Interviewer: The target is a CpsD/CapB family tyrosine-protein kinase from a Chloroflexota bacterium, possibly just one domain: MHQVQSVPWHEVIGINGQFGLPTQVLDACRSTSLRIGGPRLTTVGVTSAIRGEGRSMVAQALALIQANDYRRRVVLLELDLENPALAEQLRLAARPGLAELAQGSSAMSEVLQPFGPRLAAITAGASLPAAGAGILEQLRGGVLRAVQQEADVVVMDLPPLITSPYGRQAAQMAEQLVMVIRAGITPLPRVKEAIDSVSPAPAILLNGVHSSLPRWMQTLLSV

The starting design is a 63-residue minibinder: MIKIETTEYIDKDNDKIKVLKIEEDGEKYTVIELFNKKGIFVVMIMPDATDAEIKRILGDDIR

Predicted complex (target, then binder):
């Protein structure tokens, strides 16, 4: 009895839905990764103003780019404690995860779940609504540093900034922020409120933009 | 050739919003830029948006 225990990262991306990210999302994330530090990036938070903007998809894409394009060890950390999705999307165990790590009931080796070459995830774990503040305090108090020791870059899948009670506090832990906006859908007042609520200014990633924008427009918009 | 038509709005916080209607070779785009104390942000790109679609995105508190 035997099993093939590894899959090359490019086959994972092209083969099933958890890694079958749209090419236009990957290209946008490659451009964004360069703007926010490229191979020097150490911690990036992916957030949005409201739910449904594509945060988890963008966080996964950024993680894959850091692992594949820059050959860095990446931990994808789920901080959307109210609506966790990474376990299902990546076909990982939902528990133990960040909640258990922060509470001290699970060791780092128990919460790190590899899901590709140089890629591991920590799910939100089993958190209760009231536990979120305590989990964030433990992250600030040392748990985030412990996670950072496991990787060259930590990609944080953050809760939304406006509609989650934890969004702004969680965003403060990231060195760089990426704010995902669904093009043509998200109302500008929500986007403005979210940009105003964080420091430093986030990098904007527009989700749903046609990837064939003319080069002159891409150049104009990057300035 | 590229044609750009710009409309500027001021929101309730006195931040400027620019709506750029851009046309090149028959392809039309609407781009929205937000100006605030943190800088200039491209916050929307959509194809050939109607005035109603733009108004929905901008919200009610603009002048």
């Amino acid at each position: 009895m035997h099993q093939v225990q590894s899959v090359p990262w490019h086959e994972v991306i092209g083969i099933n839905g958890q890694f079958g990210l749209p090419t236009q999302v990957l290209d946008a994330c490659r451009s964004t990764s360069l703007r926010i530090g490229g191979p020097r990036l150490t911690t990036v938070g992916v957030t949005s103003a409201i739910r449904g903007e594509g945060r988890s998809m963008v966080a996964q894409a950024l993680a894959l780019i850091q692992a594949n394009d820059y050959r860095r060890r990446v931990v994808l950390l789920e901080l959307d404690l109210e609506n966790p999705a990474l376990a299902e999307q990546l076909r990982l165990a939902a528990r133990p995860g960040l909640a258990e790590l922060a509470q001290g009931s699970s060791a780092m080796s128990e919460v790190l779940q590899p899901f590709g070459p140089r890629l591991a995830a920590i799910t939100a774990g089993a958190s209760l609504p009231a536990a979120g503040a305590g989990i964030l305090e433990q992250l600030r108090g040392g748990v985030l540093r412990a996670v950072q020791q496991e990787a060259d870059v930590v990609v944080m899948d953050l809760p939304p900034l406006i509609t989650s009670p934890y969004g702004r506090q969680a965003a403060q832990m990231a060195e760089q922020l990426v704010m995902v906006i669904r093009a043509g859908i998200t109302p500008l007042p929500r986007v403005k409120e979210a940009i105003d609520s964080v420091s430093p200014a986030p990098a904007i990633l527009l989700n749903g933009v046609h990837s064939s924008l003319p080069r002159w427009m891409q150049t104009l918009l990057s300035v | 050739m590229i044609k750009i038509e710009t409309t500027e709005y001021i929101d309730k916080d006195n931040d400027k919003i620019k709506v750029l209607k851009i046309e090149e070779d028959g392809e039309k785009y609407t781009v929205i830029e937000l100006f605030n104390k943190k800088g200039i942000f491209v916050v929307m790109i959509m194809p050939d948006a109607t005035d109603a679609e733009i108004k929905r995105i901008l919200g009610d508190d603009i002048r």

How does it sit?

Designer: Every structure and outcome here is a computational estimate, and none has been measured. The binder has four strands and a helix. Strand 4 lies against target I181, A183 and G184, while the helix meets the backbone around I185 and L188. Binder D11, D13 and D15 form salt bridges with target K192, and binder I2, I22, E24 and Y29 gather around the target's L213 to M217 stretch.

Interviewer: The first trial makes V42L and V43W in binder strand 4. V42 grazes target I204, L206 and L221; V43 rests against I181, L188 and V191. Would this hurt binding?

Designer: Yes, it's predicted to hurt. The variant cannot be placed reliably on the target. Larger side chains may crowd this hydrophobic surface, though neither edit is tested alone.

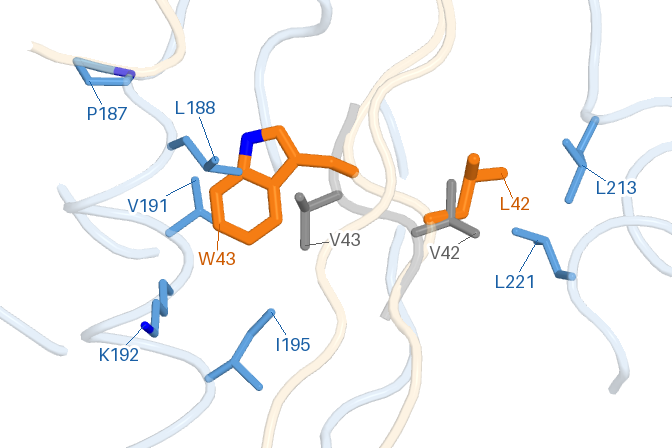
V43W and V42L near target L188, V191 and L221, with old side chains gray, new ones orange and target residues blue. The close-ups each come from a single predicted structure, whose polar contacts are dashed; the text counts only contacts that most of the models share.

Interviewer: Next come E24Q, in strand 2, and I32R, in strand 3. E24 touches and hydrogen-bonds to target W216; I32 brushes L188. Characterise the outcome.

Designer: Severely impaired predicted binding, with no dependable placement. Arginine may disrupt a hydrophobic position, but the two effects can't be separated.

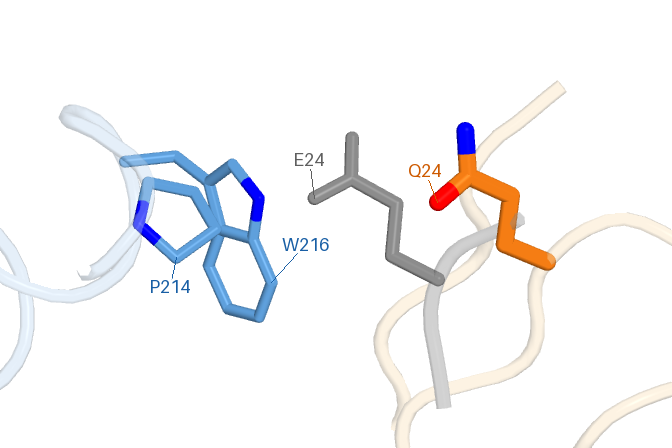
E24Q, laid onto the earlier design's placement, with target P214 and W216.

Interviewer: Now E24N shortens that W216 partner, alongside M44Y in strand 4, where methionine lies against target A183 and G184. Is binding lower or higher?

Designer: Higher, in the prediction, so this becomes the incumbent. N24 still touches W216, whose hydrogen bond now goes to binder E27. Y44 adds target I181 and L188 and hydrogen-bonds to the T186 backbone, while binder N36 and K38 lose their bonds to D196. Tyrosine plausibly suits a site offering both nonpolar surface and exposed backbone, but the gain belongs to the pair.

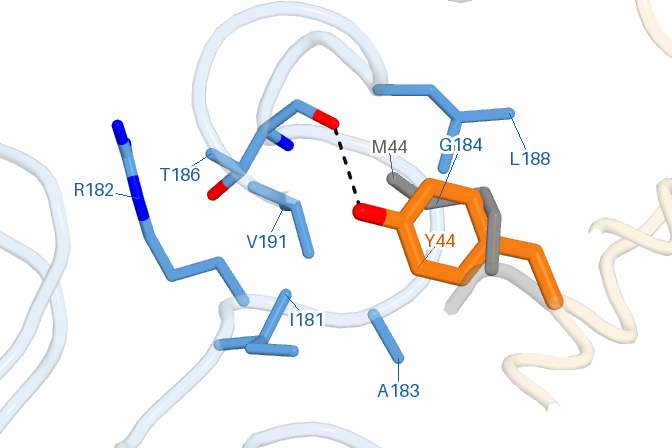
M44Y among target I181, A183, G184, T186 and L188.

Interviewer: D15W, in strand 2, comes with Y44I. D15 pairs with target K192, and Y44 has the contacts you just described. What does this do to the interaction?

Designer: It is predicted to loosen it greatly, leaving the binder's position uncertain. Tryptophan cannot form the salt bridge, and isoleucine lacks tyrosine's reach and hydroxyl. Either could matter.

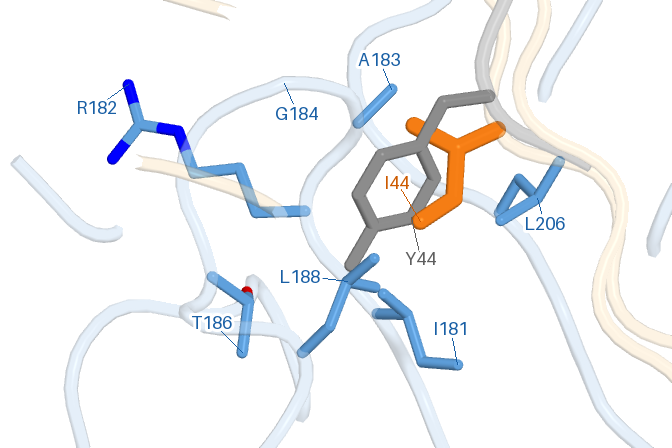
Y44I near target I181, G184, T186 and L188.

Interviewer: Would N24G, removing the side chain resting on target W216, hurt?

Designer: No, likely no real effect, and the incumbent stays. Glycine hardly reaches W216 and binder E27 loses its hydrogen bond there, while Y44 picks up target L206. The asparagine side chain seems to contribute little.

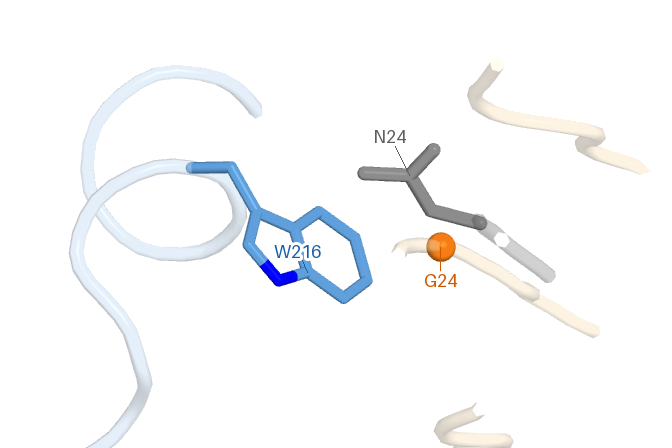
N24G beside target W216.

Interviewer: D15R and Y44V replace the partners of target K192 and the T186 backbone again. How would you characterise that?

Designer: Greatly impaired binding is predicted, with no trustworthy arrangement. Arginine could repel K192, and valine probably leaves the tyrosine's site underfilled. Their shares remain unknown.

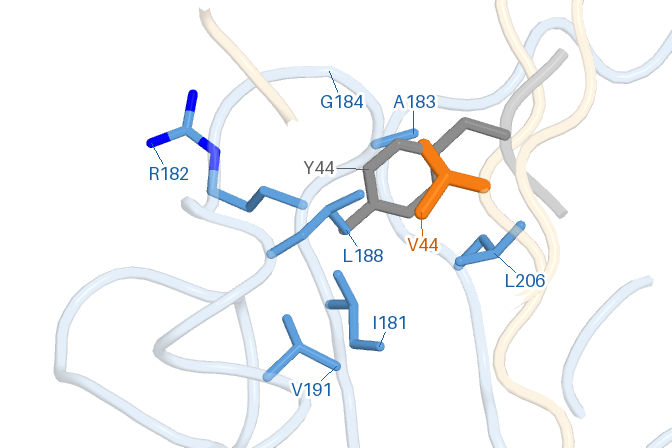
Y44V near target I181, G184 and L188.

Interviewer: M46, in strand 4, touches target G184. Is binding lower or higher after M46R?

Designer: Neither; it's predicted to be essentially the same, so methionine stays. Arginine touches A183 and G184, perhaps using its long aliphatic stem as methionine would. Binder N36 regains its bond to target D196, but Y44 loses I181 and A183.

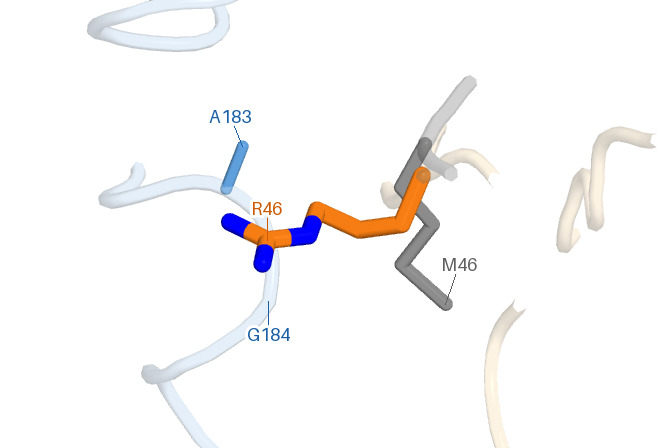
M46R beside target A183 and G184.

Interviewer: L58, in the binder's helix, skims target L188 and P189. Say what L58H does.

Designer: It loosens the modelled interaction. Histidine keeps only a faint contact with P189. Such small changes explain little; leucine may help hold the helix against the binder's own strands.

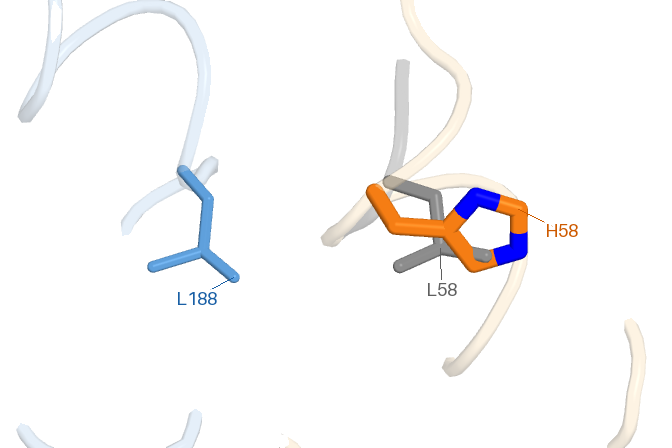
L58H near target L188.

Interviewer: Y29, in strand 3, lies against target P214, W216 and M217. Would Y29W hurt?

Designer: No, it should help, actually, and it becomes the incumbent. Tryptophan keeps those partners and adds H210 and L213. Binder P47 also meets H210, and E27 settles against W216. The broader ring probably covers more of this largely nonpolar patch.

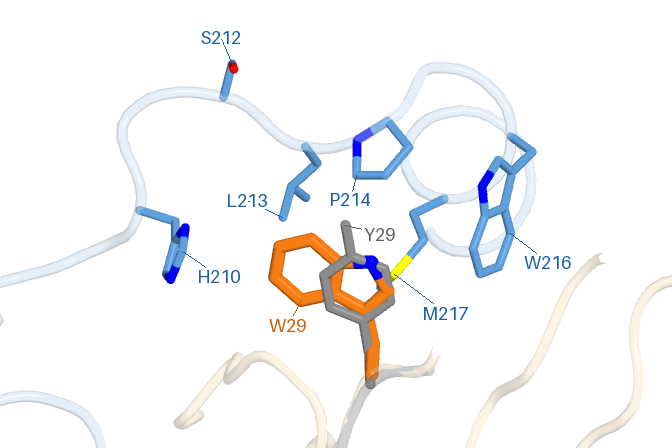
Y29W with target H210, L213, P214, W216 and M217.

Interviewer: Take N24Y with K38E. N24 touches target W216, while K38, in a loop, hydrogen-bonds to the backbone of I195 and V198. What's the outcome?

Designer: Impaired predicted binding. Y24 touches W216, but binder I2 and E27 lose it, and E38 makes no lasting target contact. Tyrosine may displace its neighbours, and glutamate cannot donate lysine's hydrogen bonds; either could contribute.

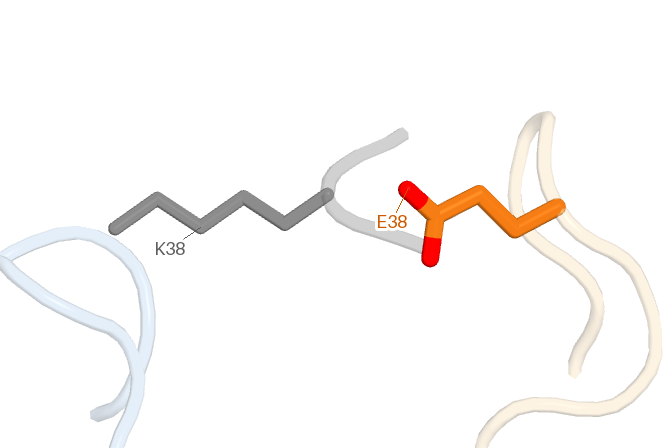
K38E, with the old binder laid onto the new placement and no target residue close enough to draw.

Interviewer: E53, in the helix, has no persistent target contact. Lower or higher after E53D?

Designer: Essentially the same, by prediction. Aspartate keeps the charge and also stays clear of the target. The incumbent stands.

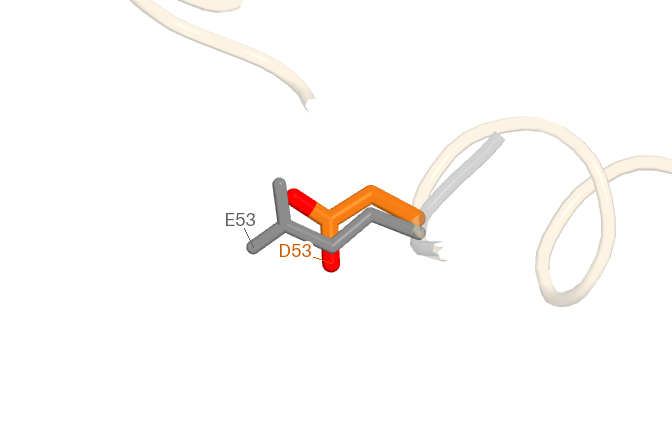
E53D, with no target residue close enough to draw.

Interviewer: V31, in strand 3, now just brushes target M217. What does V31E do?

Designer: It loosens the predicted interaction sharply. Glutamate still grazes M217, but binder I22 loses target L220 and W29 loses H210. A charge beside this hydrophobic patch is probably costly and may unsettle the surrounding packing.

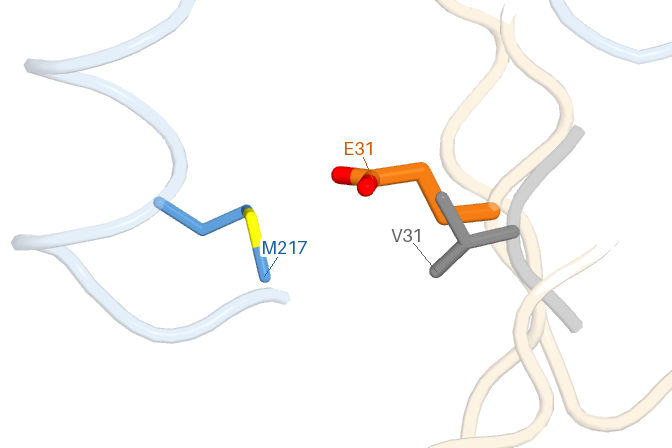
V31E beside target M217.

Interviewer: P47, in strand 4, sits against target H210. Would P47K hurt?

Designer: No, it's expected to help, making this the incumbent. Yet lysine only skims H210, and binder E27 loses its packing against W216. The contacts don't explain the gain.

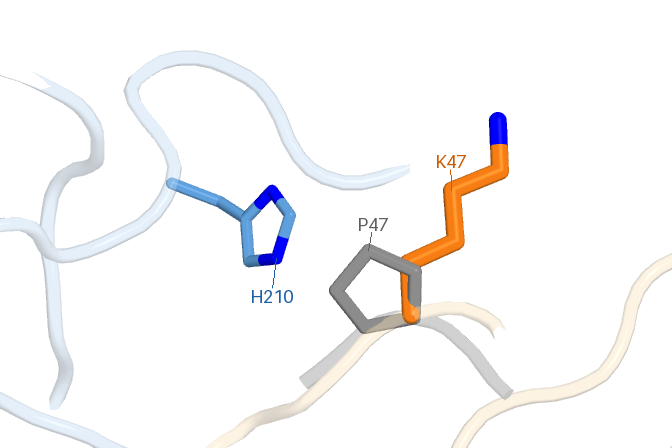
P47K beside target H210.

Interviewer: E53D returns on this incumbent, with E53 still away from the target. Characterise it.

Designer: Unchanged predicted binding. Aspartate again finds no steady partner on the target, and the edit isn't kept.

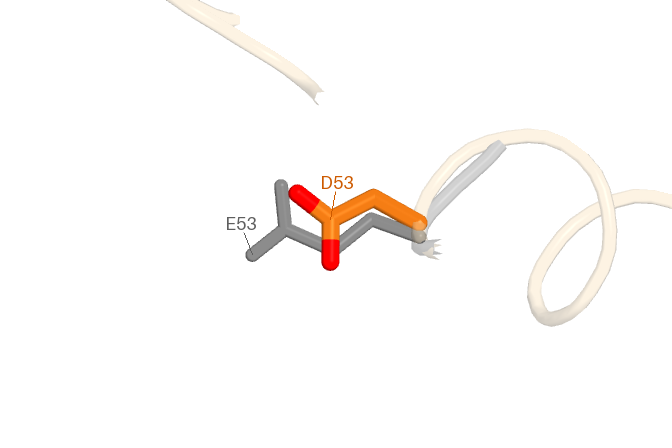
E53D, with no target residue near enough to show.

Interviewer: I32L comes with K47Q. I32 lightly touches target L188, as K47 does H210. Lower or higher?

Designer: Lower, as modelled, so neither is kept. L32 loses L188, while Q47 still grazes H210. Isoleucine's branching may suit the strand better, or lysine's charge may matter; this pair can't tell us which.

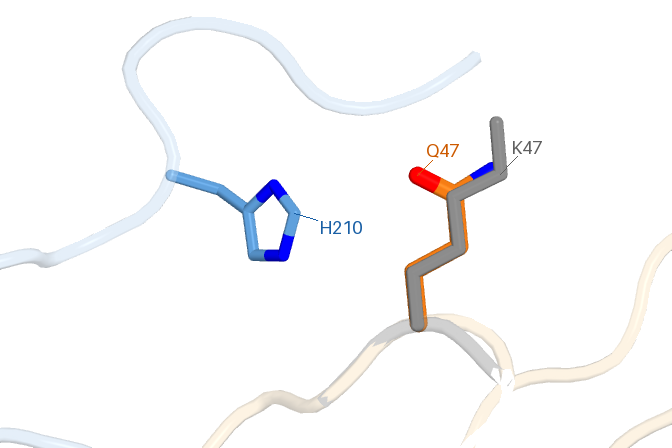
K47Q beside target H210.

Interviewer: Which design is best overall?

Designer: The one carrying E24N, Y29W, M44Y and P47K, predicted to bind far better than the start, with a confidently modelled interface: MIKIETTEYIDKDNDKIKVLKIENDGEKWTVIELFNKKGIFVVYIMKDATDAEIKRILGDDIR

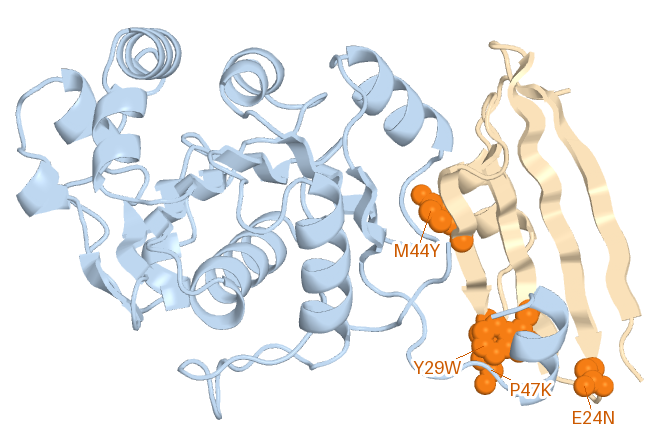
The final complex, with the target pale blue, the binder pale orange and side chains that differ from the start as orange spheres.

Interviewer: What does this target want from a binder?

Designer: The predictions favor covering two largely nonpolar areas. Against the target's H210 to L221 stretch, they favor tryptophan at binder position 29, flanked by hydrophobic I22 and V31. Against target I181 to L188, the best design uses Y44 for packing and a backbone hydrogen bond, with I57 alongside. It also keeps acidic D11, D13 and D15 around target K192. The evidence for Y44 and D15 comes only from paired edits, and lysine is favored over proline at 47 for unclear reasons.

Binder positions 46 and 53 tolerate the substitutions tried, and 24 tolerates glycine. The predictions argue against glutamate at 31 and histidine at 58 and, less certainly, against extra bulk at 42 and 43, replacing I32 or putting an acid at 38.